Q: The target is an Lrp/AsnC family transcriptional regulator: MVNGYILVKTSAGTALRVLGEIKKIEQVTKACAVAGLYDIIVEFSVERVEDTAKLIVDKIHAIEGVTDTQTFICVSS

The starting antibody Fv, with its heavy (HC) and light (LC) chains each numbered sequentially, is: VH: QVQLVQSGAEVRKPGASVKVSCKASGDSFSNYIISWVRQAPGQGLEWMGSILPIYGMTAYAQKFQGRVTITADESTSTAYMELSSLRSEDTAIYYCARDSDPGAGLGSWGKGTLVTVSS VL: DIQMTQSPSTLSASIGDRVTITCRASEGISKFLAWYQQKPGKAPKLLIYKASNLQSGAPSRFSGSGSGTDFTLTISSLQPDDFATYYCQQDYKDDATFGGGTKLEIK

This is the structural model for those sequences.
């Protein structure tokens, strides 16, 4: 299993709905609203990075209100 | 199909607080947004706030910021709304409601809890 | 805050009429608009979500359309059971505001 994190930026005032939609993504293991440059931190786990991480990022970008993402893949755990 | 069962009617004096409960029957509580909506006599619907219980995230209407607290207990499948510093204008029916999916409207509603604020 | 303006505030119509109720958002809400029906002494009931999707169990004579800022609810042939107040609500933003309502009265 490979773990990773996605930082999500949302349009103002949409974070609760966006968080609710993110929790529906199968590979998402945890998500929380944060204060700072980004609005949501998403934790995910996948079997293969190249095959499924992009799919998760694409699903997040399809959510109305998502304006930016940054993806981080754990290199050790 | 989820049922939302709300606590009974309340009478309070101005300046007091009230806490209304909303118990979801069934297994679908933590993953759904629970919203609180009130309606004063002869008036329209007014959104007060919402919670996503699994992550504990809330949103509140600016009008109620500082007076309303929404919480959830996942172990009892119960959401709570507490409104403090009550005024006569807070006399209303208070509904809890649940979405089916985010952005898909409020598909399930409680029967409402009448809160009367009188001196 | 996104302001939701419904019109008309009161509408009189006869059984069998085609009825249209409008809702206008003060800023773009994409398709994140819901329509509710409320009868006196009862909780609201969801009719339409995401502008045009009919809620399970709602009569097929109800339909919704629109996107962005301008939305409509249509009843194709008014029935006695449709006597109610109708509300729109945006849920694009977490601050999920309602319109002021439209009371539908039978002539």
């Amino acid at each position: 299993m490979v773990n990773g994190y996605i930082l999500v930026k949302t349009s103002a005032g949409t974070a609760l709905r966006v968080l609710g939609e993110i929790k529906k993504i199968e590979q998402v293991t945890k998500a929380c609203a944060v204060a700072g440059l980004y609005d949501i931190i998403v934790e995910f786990s996948v079997e293969r990075v190249e095959d499924t991480a992009k799919l998760i990022v694409d699903k997040i970008h399809a959510i109305e209100g998502v304006t930016d993402t940054q993806t981080f893949i754990c290199v050790s755990s | 199909q989820v049922q939302l069962v709300q606590s009974g009617a309340e009478v309070r004096k101005p300046g007091a607080s009230v806490k209304v409960s909303c118990k979801a029957s069934g297994d679908s509580f933590s993953n759904y947004i629970i919203s609180w909506v009130r309606q004063a006599p002869g008036q329209g619907l007014e959104w007060m706030g919402s919670i996503l219980p699994i992550y504990g995230m809330t949103a509140y209407a600016q009008k109620f910021q500082g007076r309303v607290t929404i919480t959830a207990d996942e172990s009892t499948s119960t959401a709570y709304m507490e409104l403090s510093s009550l005024r006569s204008e807070d006399t209303a029916i208070y509904y809890c409601a649940r979405d089916s999916d985010p952005g898909a409207g409020l598909g399930s509603w409680g029967k409402g809890t009448l809160v009367t604020v009188s001196s | 805050d996104i302001q939701m303006t419904q019109s008309p505030s009161t509408l009189s119509a006869s059984i069998g009429d085609r009825v249209t109720i409008t809702c206008r958002a003060s800023e773009g809400i994409s398709k994140f608009l819901a329509w509710y029906q409320q009868k006196p002494g009862k909780a609201p009931k969801l009719l339409i979500y995401k502008a045009s999707n009919l809620q399970s169990g709602a009569p097929s004579r109800f339909s919704g359309s629109g996107s962005g800022t301008d939305f409509t609810l249509t009843i194709s042939s008014l029935q006695p059971d449709d006597f109610a107040t109708y509300y729109c609500q945006q849920d694009y933003k977490d601050d999920a505001t309602f319109g002021g309502g439209t009371k539908l009265e039978i002539k």

A: All structures and binding effects discussed here are computed, not measured.

Q: The first trial puts valine in place of HC Asp101, which forms a salt bridge with target Lys24, and leucine in place of LC Asp95, which has no steady contact. Does this help or harm binding?

A: It harms predicted binding, so the starting sequence remains the working design. No reliable pose emerges. Losing the salt bridge is a plausible cost, but either mutation could be responsible.

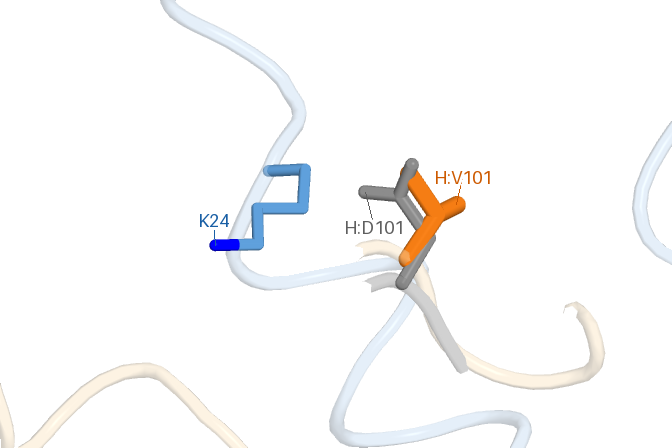
Valine (orange) in place of HC Asp101 (gray), with target Lys24 (blue). In every panel, a dashed line is a polar contact in that particular model; the text counts only contacts that most of the models share.

Q: LC Tyr92 rests against target Thr14 and makes a backbone hydrogen bond to Arg17. Should tryptophan in its place be avoided?

A: No, it boosts predicted binding and joins the working design. Tryptophan keeps both contacts and also packs against target Arg17 and Glu64. Its larger ring probably covers more of this patch.

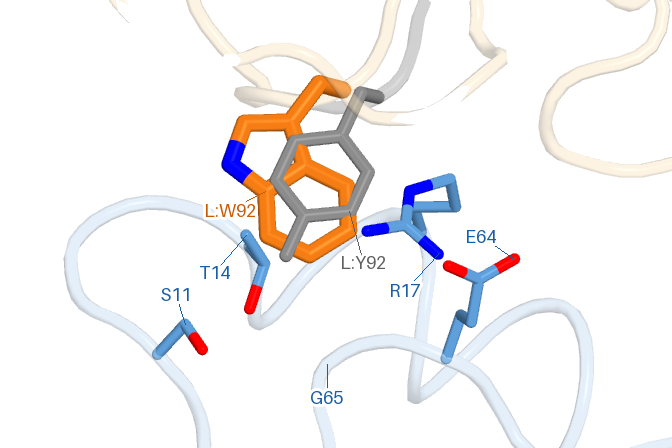
Tryptophan in place of LC Tyr92, with target Ser11, Thr14, Arg17, Glu64 and Gly65.

Q: HC Asp101 pairs with target Lys24 but lies near the like-charged Glu21. LC Asp94 touches target Gly13, Thr14 and Leu16, and hydrogen-bonds to the backbone of Gly13, Ala15, Leu16 and Arg17. Does histidine in place of HC Asp101, with glutamate in place of LC Asp94, improve or worsen binding?

A: It worsens predicted binding greatly, leaving the pose uncertain. LC Asp94 appears to cap the start of a target helix, where exposed backbone amides welcome a negative charge. Glutamate may be too long for that, though its effect is not isolated.

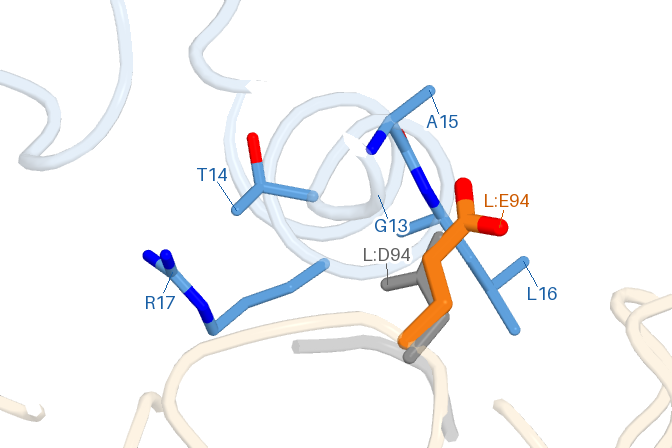
Glutamate in place of LC Asp94, overlaid on the earlier pose, with target Gly13 through Arg17.

Q: HC Asn31 touches target Lys23 and makes a backbone hydrogen bond to it, while HC Pro102 lies against target Arg17, Gly20 and Glu21. What do leucine in place of HC Asn31 and histidine in place of HC Pro102 do to affinity?

A: They sharply reduce predicted affinity, and no dependable complex results. Compact proline may fit the helix face around target Gly20 better than histidine, but the leucine could also contribute.

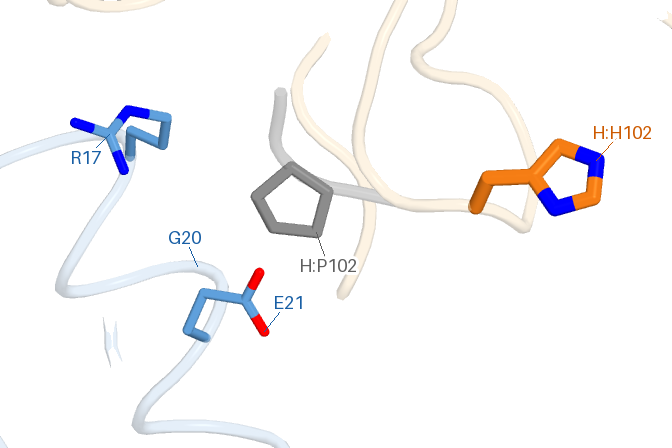
Histidine in place of HC Pro102, overlaid on the earlier pose, with target Arg17, Gly20 and Glu21.

Q: LC Phe32 sits against target Arg17 and Glu64. What is your verdict on leucine in its place: a help, a hindrance or neither?

A: A major hindrance to predicted binding, with no trustworthy pose. Leucine is still hydrophobic, which suggests that the flat aromatic ring matters, perhaps by lying against the arginine's charged group.

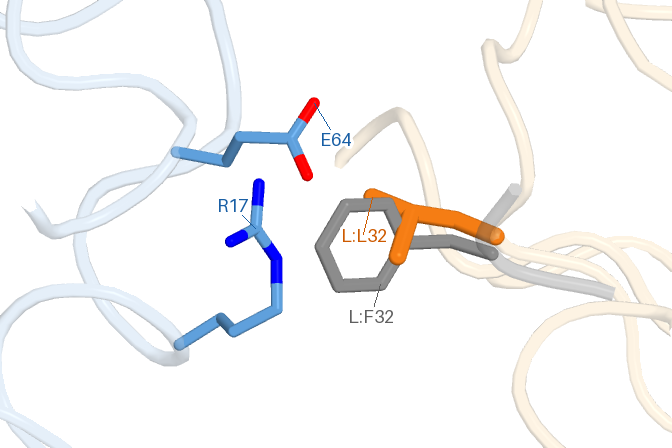
Leucine in place of LC Phe32, overlaid on the earlier pose, with target Arg17 and Glu64.

Q: HC Ile54 has no steady contact, while HC Tyr55 touches target Leu19, Lys23 and Ala31. Tell me whether phenylalanine in place of HC Ile54, with alanine in place of HC Tyr55, helps or harms.

A: It helps predicted binding, and both mutations enter the working design. HC Phe54 now meets target Leu19 and Lys23, while HC Ala55 only grazes Leu19. HC Leu52 gains target Leu16 and Gly20, although HC Asn31 loses its hold on Lys23 and HC Met57 on Leu19. Moving the ring one position may seat the loop better, but neither mutation alone can be credited.

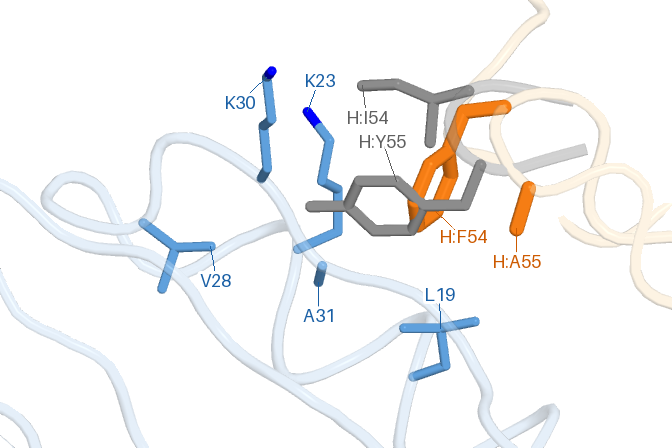
Phenylalanine in place of HC Ile54 and alanine in place of HC Tyr55, with target Leu19, Lys23, Val28, Lys30 and Ala31.

Q: HC Met57 contacts target Ala15, Leu16 and Ala33, and LC Lys93 contacts target Gly13. Should isoleucine in place of HC Met57, with histidine in place of LC Lys93, be avoided?

A: Yes, predicted binding drops steeply. Isoleucine touches target Leu16 and Leu19 but misses both alanines, and histidine only brushes Ala12 and Gly13. HC Leu52 also loses target Gly20, and HC Phe54 loses Leu19. The long, flexible originals may reach surfaces that these replacements cannot.

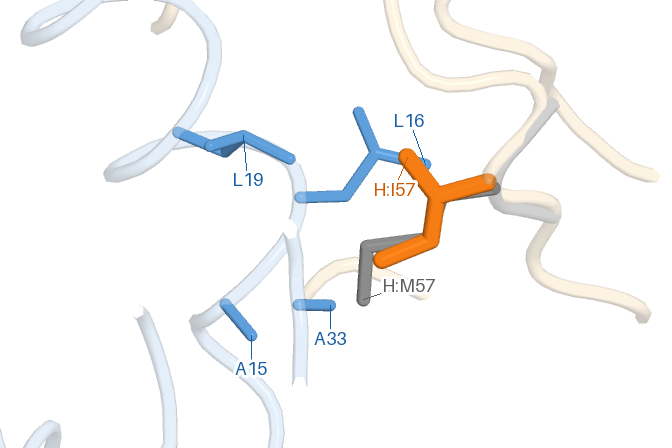
Isoleucine in place of HC Met57, with target Ala15, Leu16, Leu19 and Ala33.

Q: HC Thr58 skims target Leu16, and LC Asp94 bonds to the start of the helix. Does glycine in place of HC Thr58, with proline in place of LC Asp94, improve or worsen binding?

A: It worsens modelled binding severely, and the pose is unresolved. Proline has neither a carboxylate nor a backbone amide hydrogen, so it probably disrupts those bonds. The glycine may also loosen its own loop.

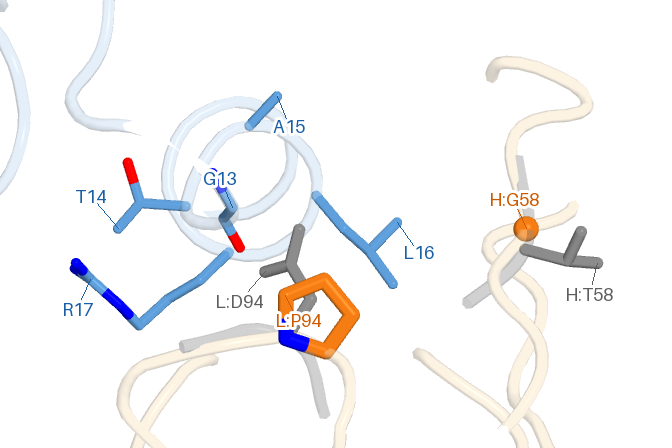
Proline in place of LC Asp94 and glycine in place of HC Thr58, with target Gly13 through Arg17.

Q: In the working design, LC Asp91 has only a faint contact with target Arg17. What does tryptophan in its place do to affinity?

A: It reduces predicted affinity. The tryptophan makes a backbone hydrogen bond to target Arg17, while HC Leu52 loses target Gly20. These small changes do not clearly explain the result.

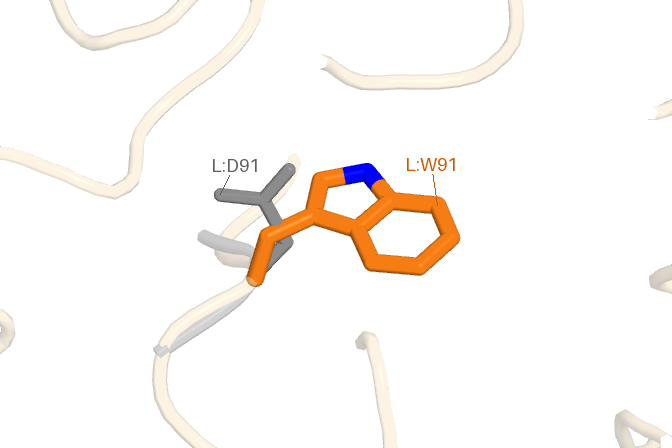
Tryptophan in place of LC Asp91.

Q: HC Asn31 now only brushes target Lys23, and HC Pro102 still meets Arg17, Gly20 and Glu21. Are lysine in place of HC Asn31 and aspartate in place of HC Pro102 a help, a hindrance or neither?

A: A hindrance, by prediction. The lysine touches target Lys23 and makes a backbone hydrogen bond to it, but the aspartate scarcely reaches Lys24. The salt bridge to target Lys24 passes from HC Asp101 to HC Asp99, and HC Phe54 trades target Leu19 for Lys30 and Ala31. Losing proline's fit may outweigh the gains.

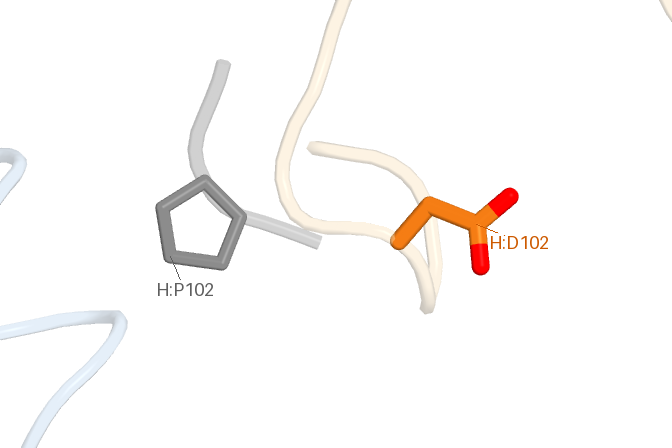
Aspartate in place of HC Pro102, with the earlier binder overlaid on the new pose.

Q: HC Leu52 nestles against target Leu16, Leu19 and Gly20. Tell me plainly whether valine in its place helps or harms.

A: It harms computed binding. Valine keeps only target Leu16, probably because it is too short to span the patch. New contacts from HC Asn31, Ser50 and Phe54 to target Lys23, Leu16 and Ala31, respectively, apparently do not compensate.

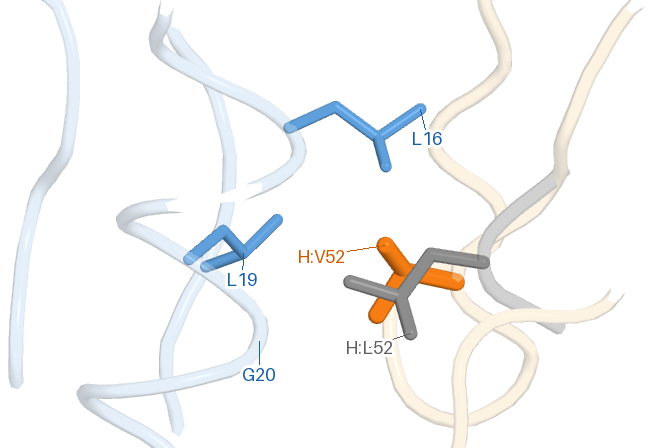
Valine in place of HC Leu52, with target Leu16, Leu19 and Gly20.

Q: Should tyrosine in place of LC Asp94, which bonds to target Gly13 and the helix backbone, be avoided?

A: Yes, predicted binding falls a long way. Tyrosine keeps the target Gly13 contacts but loses the hydrogen bonds to Ala15, Leu16 and Arg17, and several HC contacts shift. As a single mutation, it supports the inference that aspartate's helix cap anchors the interface.

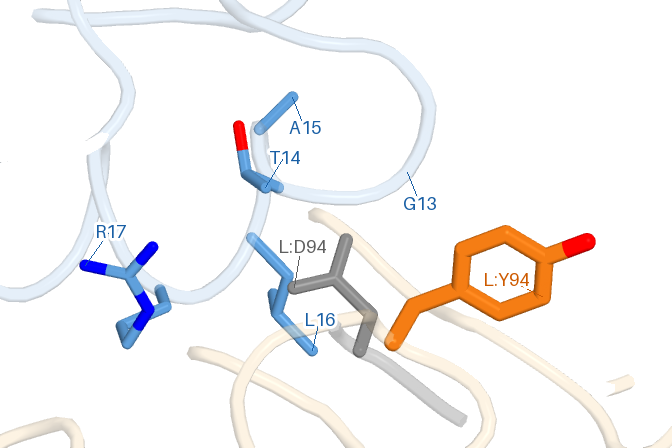
Tyrosine in place of LC Asp94, with target Gly13 through Arg17.

Q: HC Ser50 lightly touches target Leu16. Does tyrosine in its place improve or worsen binding?

A: It greatly worsens expected binding, and the binder cannot be placed with confidence. There may be no room for a large ring so close to target Leu16.

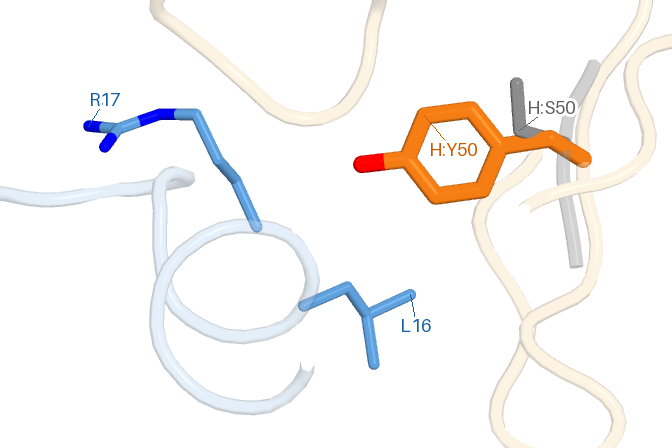
Tyrosine in place of HC Ser50, with target Leu16 and Arg17.

Q: HC Ala59 grazes target Leu16, and HC Pro102 lies on the helix around Gly20. What do tyrosines in place of both do to affinity?

A: They reduce predicted affinity sharply. HC Tyr59 packs against target Leu16, but HC Tyr102 finds no steady partner. Target Lys24 switches from HC Asp101 to HC Asp99 and meets HC Tyr32. HC Phe54 loses target Leu19, and LC Asp94 loses its packing against Gly13. Proline's removal is again a suspect, though not isolated.

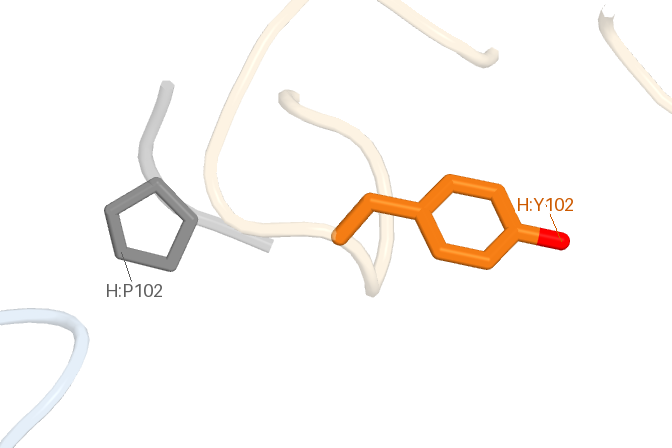
Tyrosine in place of HC Pro102, with the earlier binder overlaid on the new pose.

Q: What is your verdict on aspartate in place of LC Phe32, the ring against target Arg17 and Glu64?

A: A large hindrance to predicted binding, with no convincing pose. Aspartate could attract the arginine but also repel the glutamate. Since leucine fares badly here too, the missing ring is the likeliest shared cause.

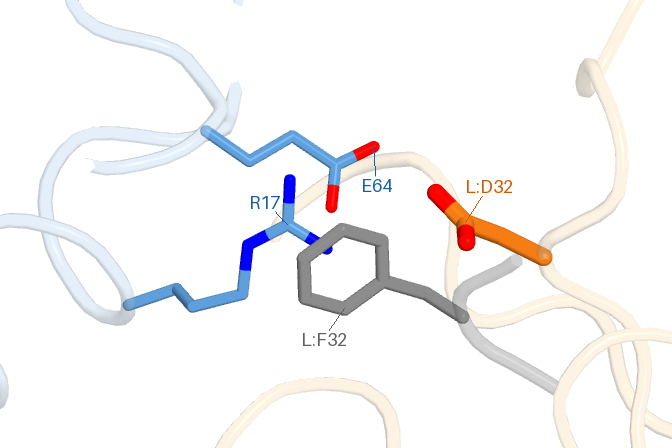
Aspartate in place of LC Phe32, with target Arg17 and Glu64.

Q: HC Tyr32 has no steady contact, and LC Ser30 hydrogen-bonds to target Glu64. Do histidines in place of both help or harm?

A: They help predicted binding, and both join the working design. HC His32 has no steady contact either, and LC His30 only skims target Glu64, while LC Lys93 gains a hydrogen bond to the backbone of target Ala12. The benefit may be indirect, as the contacts do not fully explain it.

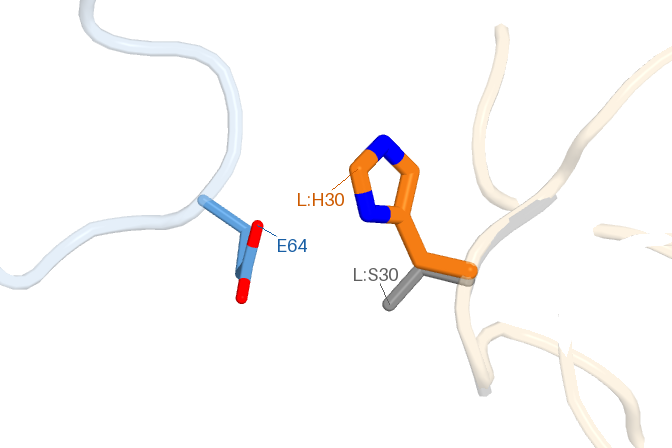
Histidine in place of LC Ser30, with target Glu64.

Q: LC His30 skims target Glu64, and LC Asp94 still caps the helix. Should proline in place of LC His30, with asparagine in place of LC Asp94, be avoided?

A: Yes, computed binding drops heavily. Proline still grazes target Glu64. Asparagine keeps the bonds to target Gly13 and Leu16 but loses those to Ala15 and Arg17. The bond from LC Lys93 to target Ala12 also disappears, and HC packing shifts. A neutral amide probably caps the helix less well, though proline may share the blame.

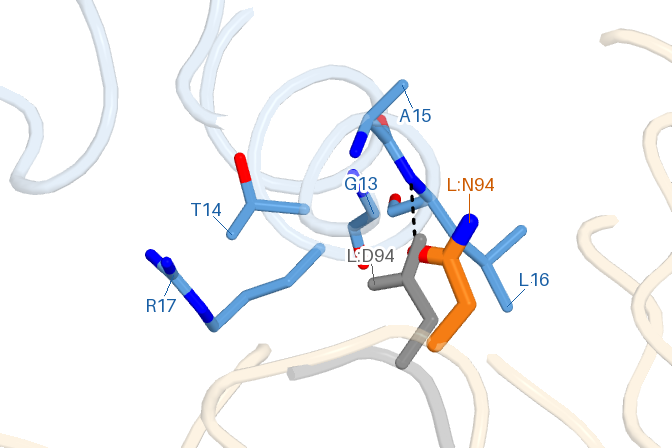
Asparagine in place of LC Asp94, with target Gly13 through Arg17.

Q: Which design comes out best overall?

A: The best design is: VH: QVQLVQSGAEVRKPGASVKVSCKASGDSFSNHIISWVRQAPGQGLEWMGSILPFAGMTAYAQKFQGRVTITADESTSTAYMELSSLRSEDTAIYYCARDSDPGAGLGSWGKGTLVTVSS VL: DIQMTQSPSTLSASIGDRVTITCRASEGIHKFLAWYQQKPGKAPKLLIYKASNLQSGAPSRFSGSGSGTDFTLTISSLQPDDFATYYCQQDWKDDATFGGGTKLEIK

It carries histidine in place of HC Tyr32, phenylalanine in place of HC Ile54, alanine in place of HC Tyr55, histidine in place of LC Ser30 and tryptophan in place of LC Tyr92. Its predicted binding is far better than the starting design's, and its interface is confidently modelled.

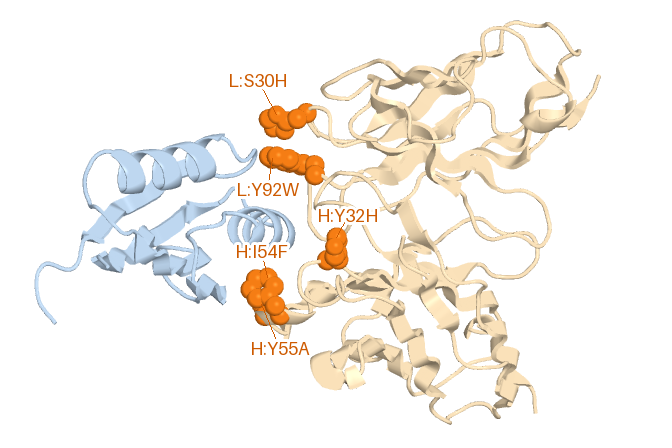
The final complex, with the target pale blue, the binder pale orange and the mutated side chains as orange spheres.

Q: What does this target want from a binder?

A: The predictions favor a close fit along the target helix from Ala15 to Lys24. At its start, they favor a short, negatively charged side chain, LC Asp94, bonded to the backbone. Beside it, they favor aromatic rings, LC Phe32 and LC Trp92, against target Arg17 and Glu64.

The hydrophobic patch around target Leu16 and Leu19 suits HC Ile33, Leu52 and Met57, along with HC Phe54 paired with a small HC Ala55. Farther along, compact HC Pro102 lies against the helix and acidic HC Asp101 pairs with target Lys24, although the evidence for these two and for HC Met57 comes from paired mutations. The two histidines are favored together, for unclear reasons.

The predictions argue against replacing LC Asp94, even with a close relative, removing the ring of LC Phe32, shortening HC Leu52, or putting bulky rings in place of HC Ser50 or LC Asp91.